# Reviewing a minibinder against a DUF4145 domain-containing protein

Target, a bacterial DUF4145 domain-containing protein: MKSETLIYPRSSSRTSISAELIPEQIFKDYTESANVLSISPKASAALSRRCLQNLIQNYAGIKGKSLDDEITQLISTGKLPTYITASIDAIRNIGNFAAHPKKSQQSGEIVEVETGEAEWTLDVLESLFDFYFIQPSIINEKKDALNKKLNDLGKPKMK

Starting binder, 94 residues: SLERFARDVYNEVRRRFGEAYLEPLEVRRSPFGFIIREMIIRFEHDGLEYALRFLRLEDPKTGPYMVRVYLISEDPAPLVEYFRDEVDRIARQQ

Computed backbone of the complex, before any changes:
Amino acid sequence: MKSETLIYPRSSSRTSISAELIPEQIFKDYTESANVLSISPKASAALSRRCLQNLIQNYAGIKGKSLDDEITQLISTGKLPTYITASIDAIRNIGNFAAHPKKSQQSGEIVEVETGEAEWTLDVLESLFDFYFIQPSIINEKKDALNKKLNDLGKPKMK
Amino acid sequence: SLERFARDVYNEVRRRFGEAYLEPLEVRRSPFGFIIREMIIRFEHDGLEYALRFLRLEDPKTGPYMVRVYLISEDPAPLVEYFRDEVDRIARQQ
């Protein structure tokens, strides 16, 4: 049986993402998706979809009737960078497709989830982690460091 | 470019492993709106078949993504670190 192993880019970033900044349950889904990618891109995409829904519901504060509804609401907030907004819908579509394969309109063959498409869903999740968990933590650390200096000088904290 | 990158890696594969075959560029559209560009290098080593699969996704709205390269084999372990090193080196020359 042949396997498909990512060799480029040479990155430990998927397996070296700091779990301490990312909620455990979300990070577990992401990690499971990354680990299964070389075996089943279809399973990886489905896990990425579940990870996204958990993030939207529990950390973006949006609960709707379906992931489709939740993504629509999230995009409508206008709070996300445009590159993330354009990409989020792909995770839903790719994950849904993994459950119900479709034929290609061009070739008529059954369309499979490509390894590259599954990889892309992980890239989108990493961007969301950066936006929701990593960057706010970095900003708060910088704010706390500055507030400590202001306090040492007898000045008010930043508002 | 995907084509130049794959060709440079193909030359290294021939140098190191002997006979190899570089398939021509394949371009297709996914049902999710991506343009997928693919090239494959095939070779044999120690009685096993290996392939290097070069993929580049492009979103028509935001442009192409980074090229990803996969090693395909029944036993990839002996060559994984070699190719990670060599493909990264060649990529830096692009």

The site has two parts. The target's N-terminal strand, Ser3 to Tyr8, pairs with the binder's fourth strand through the backbones of Val69, Leu71 and Ser73, while the binder's second helix covers target Ile7, Tyr8 and Arg10. Beside it, a helical surface of the target presents hydrophobic Ile94, Phe97 and Trp120 among acidic Glu114, Glu117, Glu119 and Asp123.

All structures and changes in binding described here are computed predictions, with no experimental confirmation. Each design is made from and compared with the template, the best design up to that point.

## P64A

Replacing Pro64 with alanine in the binder's fourth strand is predicted to stabilize the complex. Proline has no lasting target contact, whereas alanine rests against target Trp120. That ring also gains binder Leu57 as a partner and loses Tyr65, so removing proline may let the strand settle differently. This design becomes the template.

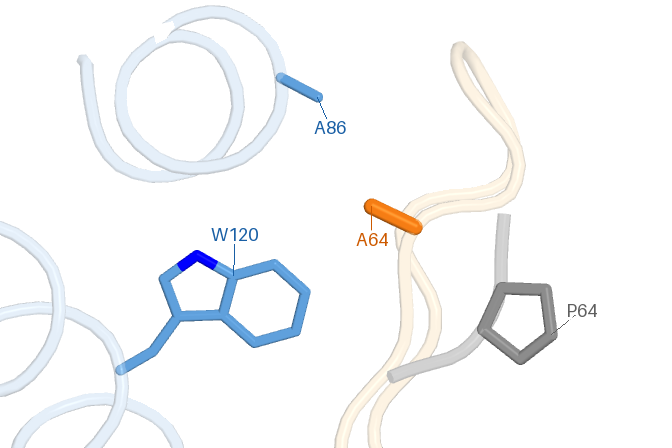
P64A beside target Ala86 and Trp120, with the old binder laid onto the new pose, the old side chain gray, the new one orange and target residues blue. Each close-up shows one of several predicted models, with close polar atoms joined by dashes; the description keeps to bonds found in a majority of the models.

## F32H

Histidine in place of the binder's loop residue Phe32 leaves predicted stability about the same. It gives up target Phe97 and Val113 but hydrogen-bonds to Glu117, plausibly an even trade of packing for polar contact. The template keeps Phe32.

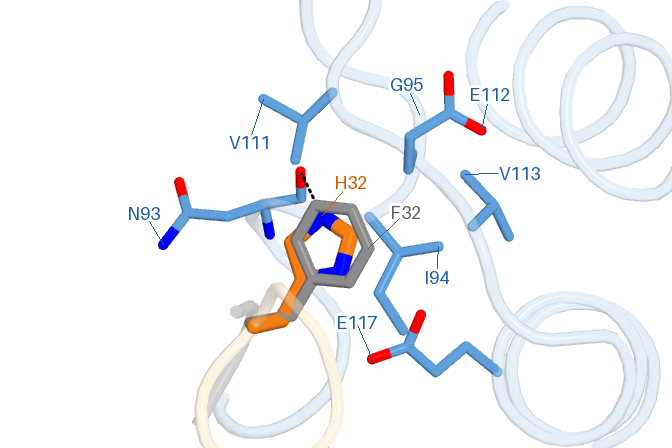
F32H among target residues including Asn93, Ile94, Val111 and Glu117.

## M66F

The fourth-strand swap M66F is predicted to destabilize the complex and is dropped. Phenylalanine keeps methionine's contacts with target Gly116 and Trp120 and adds Glu119, but binder Lys61 loses its salt bridge to target Asp89. The rigid ring may fit less easily than a flexible chain.

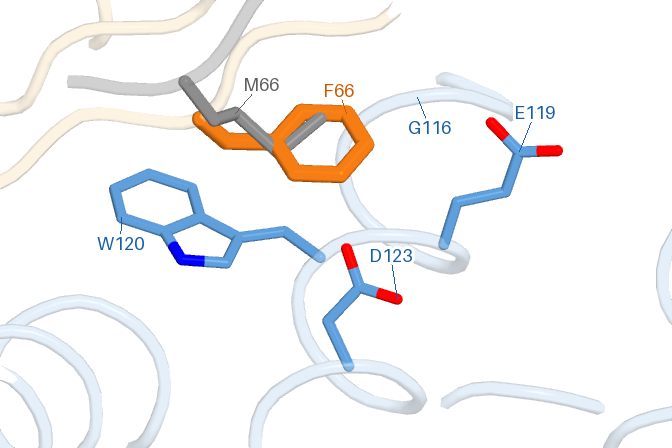
M66F with target Gly116, Glu119, Trp120 and Asp123.

## I36V and R68E

Together, I36V in the second strand and R68E in the fourth destabilize the modelled complex, and neither is kept. Val36 scarcely reaches target Glu114, which isoleucine lies against. Arg68's salt bridges to target Glu119 and Asp123 give way to a negative charge beside Glu119. Repulsion is a likely cause, although the two effects cannot be separated.

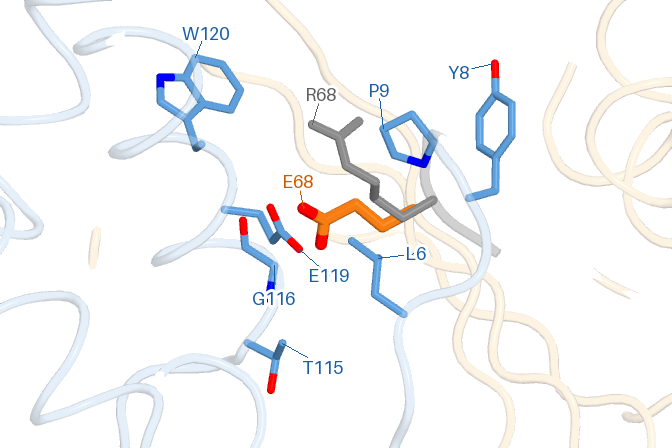
R68E near target Leu6, Pro9, Gly116 and Glu119.

## S30H and S73L

A large destabilization is predicted when first-strand S30H accompanies fourth-strand S73L. In the template, Ser30 hydrogen-bonds to target Glu117 and Ser73 pairs with target Ser3. The new binder cannot be placed reliably, so contacts cannot say which swap is responsible. Both are discarded.

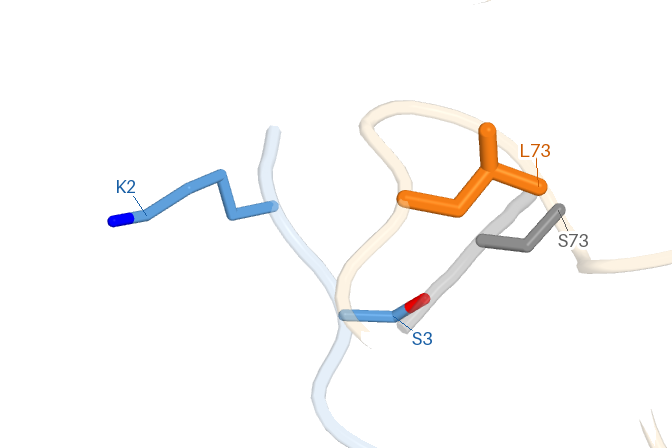
S73L with target Lys2 and Ser3.

## F34R

Arginine at position 34, in the binder's second strand, is predicted to destabilize the complex. Phe34 sits against target Ala90, Ile94, Glu117 and Trp120. Arginine bonds to the Ala90 backbone and forms a salt bridge with Glu117, which apparently does not repay the lost packing with Ile94 and Trp120. Phe34 stays.

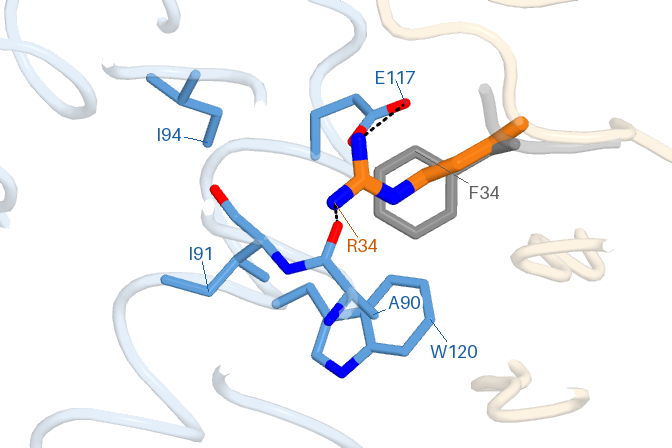
F34R facing target Ala90, Ile94, Glu117 and Trp120.

## F34N

Asparagine at the same position also lowers predicted stability and is set aside. Its only contact is a hydrogen bond to target Glu117. Both polar replacements leave Ile94 and Trp120, suggesting that this patch needs hydrophobic cover.

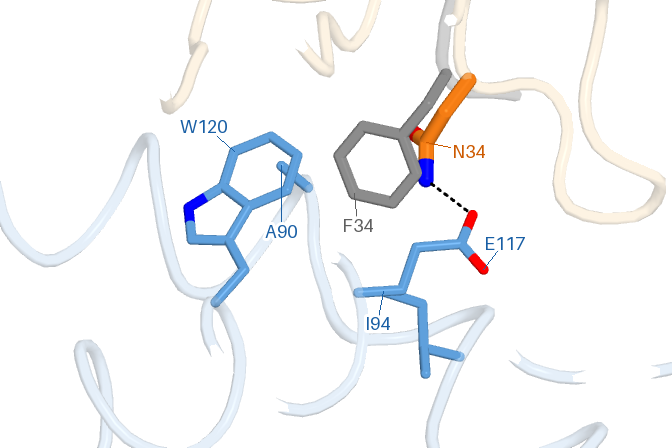
F34N with target Ala90, Ile94, Glu117 and Trp120.

## L71P

Putting proline at binder position 71 is expected to destabilize the complex. It touches target Thr5 and Ile7, but leucine's backbone hydrogen bond to Thr5 is gone. Proline has no amide hydrogen to donate and probably disrupts the strand pairing, so the template retains Leu71.

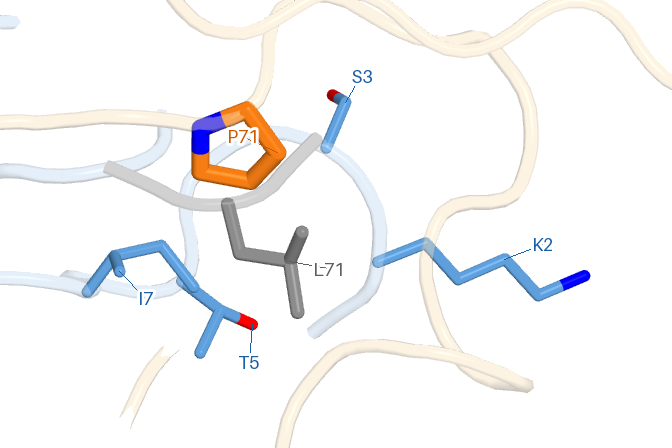
L71P along target Lys2, Ser3, Thr5 and Ile7.

## L57I

The third-strand swap L57I destabilizes the predicted complex and is not adopted. Isoleucine still meets target Gly116 and Trp120 but loses Glu117, and binder Phe32 parts from target Asn93. Branching nearer the backbone may suit this surface less well.

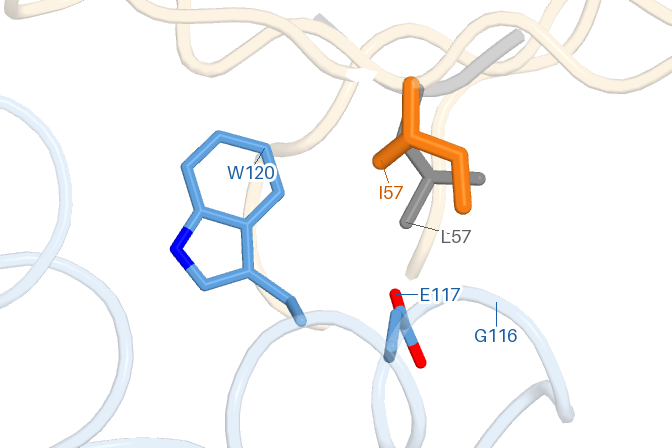
L57I against target Gly116, Glu117 and Trp120.

## M66N

With asparagine replacing binder Met66, computed stability is essentially unchanged. Contact with target Trp120 persists while that with Gly116 disappears, suggesting that the latter is dispensable here. The template keeps methionine.

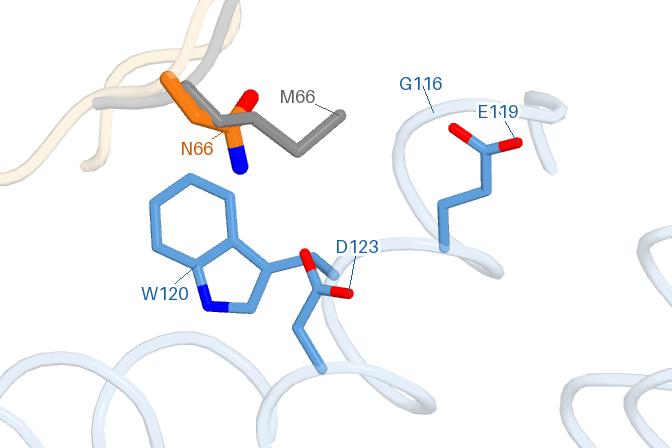
M66N beside target Gly116, Glu119, Trp120 and Asp123.

## S73G

S73G is predicted neither to stabilize nor to destabilize the complex. Glycine makes the same backbone hydrogen bonds to target Ser3, so the serine side chain seems to add little. The swap is not carried forward.

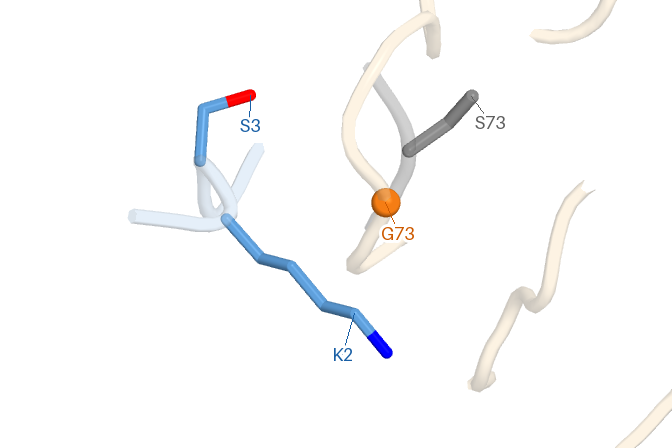
S73G next to target Lys2 and Ser3.

## M66V

Valine at binder position 66 is predicted to destabilize the complex, and Met66 remains. Like the tolerated asparagine, it holds target Trp120 and loses Gly116, so those contacts do not explain the difference.

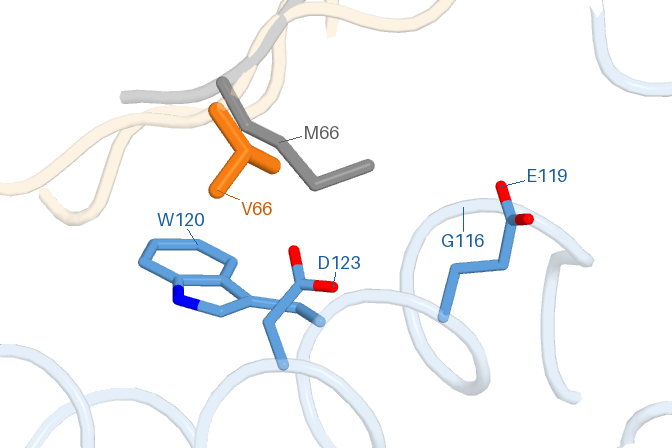
M66V near target Gly116, Glu119, Trp120 and Asp123.

## F83L and D85L

Combining F83L and D85L in the binder's second helix has no clear effect on modelled stability. Leu83 covers target Ile7 as phenylalanine does, and Leu85 lies against target Arg10 in place of a salt bridge. Both swaps may be tolerated, or their effects may cancel. The template is unchanged.

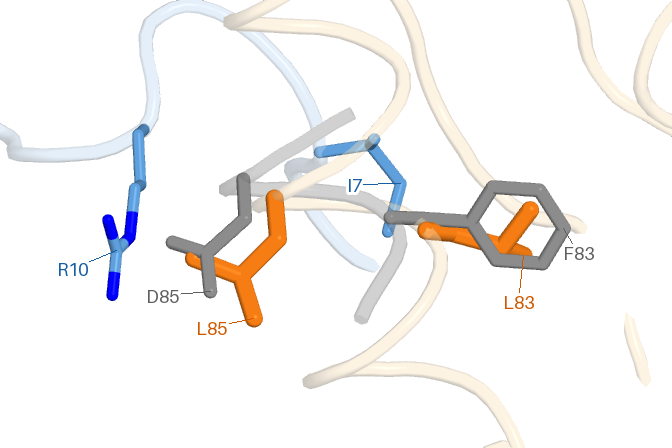
F83L and D85L with target Ile7 and Arg10.

## L55R

L55R, in the binder's third strand, is predicted to stabilize the complex greatly. Leucine only grazes target Gly116, whereas arginine lies along Glu119 and forms a salt bridge with it. A long, positive side chain appears well suited to this acidic surface.

Other contacts shift and may contribute. Binder Arg28 switches from target Glu114 to Glu112, binder Pro31 moves from Val111 to Phe97 and Glu109, and binder Ser30 releases Glu117. This design becomes the template.

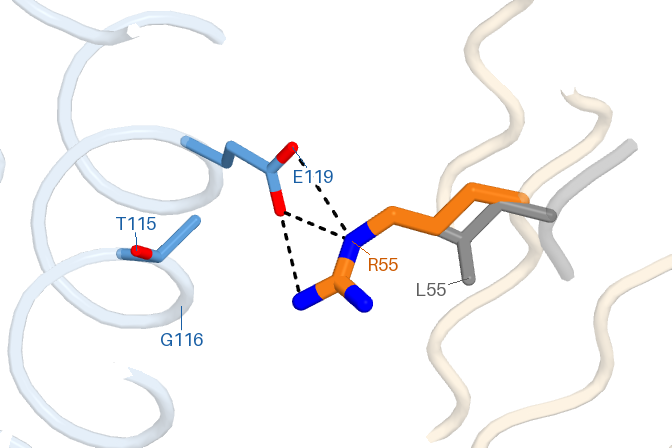
L55R beside target Thr115, Gly116 and Glu119.

## R84N and D85N

The second-helix swaps R84N and D85N together stabilize the computed complex, and both enter the template. Arg84 contacts target Leu6, Ile7 and Arg10, while Asn84 only skims that area. At position 85, a hydrogen bond replaces the salt bridge to target Arg10. These sparser contacts do not account for the gain, and neither swap can be credited alone.

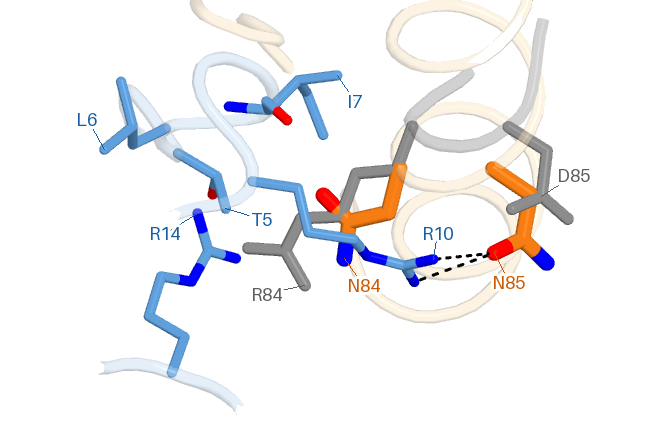
R84N and D85N near target Leu6, Ile7, Arg10 and Arg14.

## V69I and F83D

Predicted stability falls with fourth-strand V69I plus second-helix F83D, so neither is retained. Ile69 preserves the backbone pairing and adds packing against target Ile7. Asp83 loses phenylalanine's hold on Ile7, and binder Asn85 no longer bonds to target Arg10. Losing the hydrophobic residue at 83 is a plausible cause, though neither swap is tested alone.

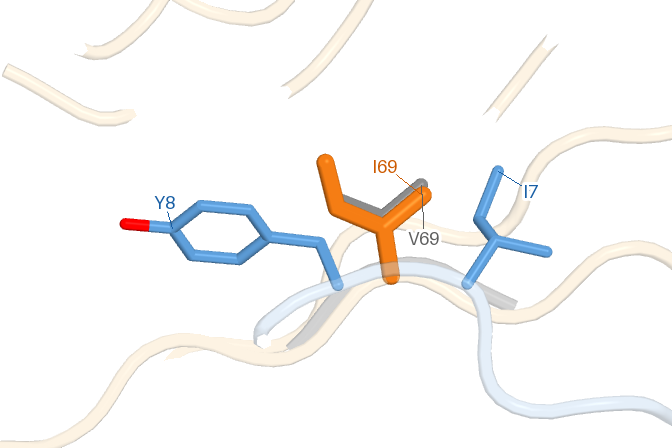
V69I opposite target Ile7 and Tyr8.

## M66F on the updated template

M66F is again predicted to destabilize the complex and is left out. Methionine now contacts target Glu119, Trp120 and Asp123; phenylalanine loses Glu119 but reaches Ser87 and Val124. The wider contact does not help, perhaps because the ring is awkward to accommodate.

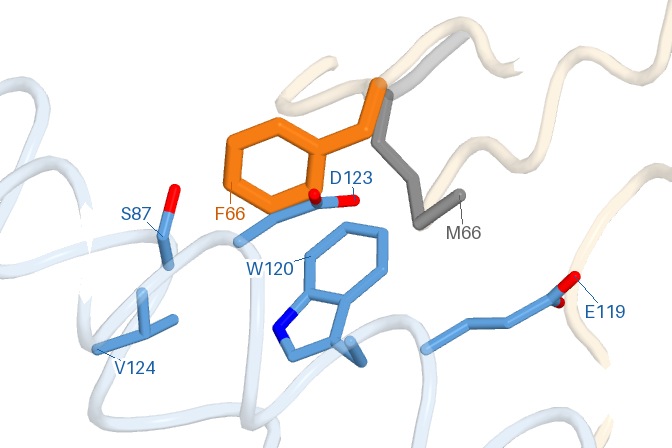
M66F among target Ser87, Glu119, Trp120, Asp123 and Val124.

## L55R, P64A, R84N and D85N combined

The best design carries these four swaps and is predicted to form a far more stable complex than the starting binder, with a confidently modelled interface.

Final binder: SLERFARDVYNEVRRRFGEAYLEPLEVRRSPFGFIIREMIIRFEHDGLEYALRFRRLEDPKTGAYMVRVYLISEDPAPLVEYFNNEVDRIARQQ

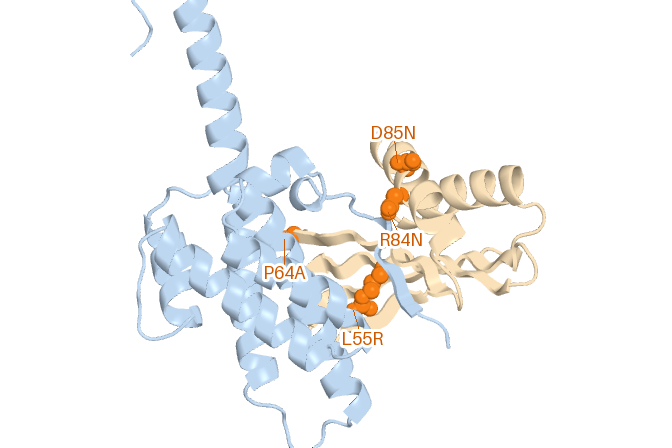
The whole final complex, with the target pale blue, the binder pale orange and side chains that differ from the start as orange spheres.

## What this target wants from a binder

The predictions favor a binder strand that pairs with target Ser3 to Tyr8 through positions 69, 71 and 73. Glycine suffices at 73, but proline at 71 is disfavored. Over target Ile7, binder position 83 appears to suit a hydrophobic residue such as phenylalanine or leucine, and asparagines at 84 and 85 are favored as a pair.

Around target Trp120, the preferred binder residues are phenylalanine at 34, leucine at 57 and alanine at 64. Position 66 accepts methionine or asparagine, and position 32 accepts phenylalanine or histidine. Near target Glu119, the predictions favor positive charge, clearly at binder position 55 and probably at 68.

They argue against polar residues at 34, isoleucine at 57, and phenylalanine or valine at 66. Acidic residues at 68 or 83 are suspect, though only from paired swaps, and S30H combined with S73L is strongly disfavored.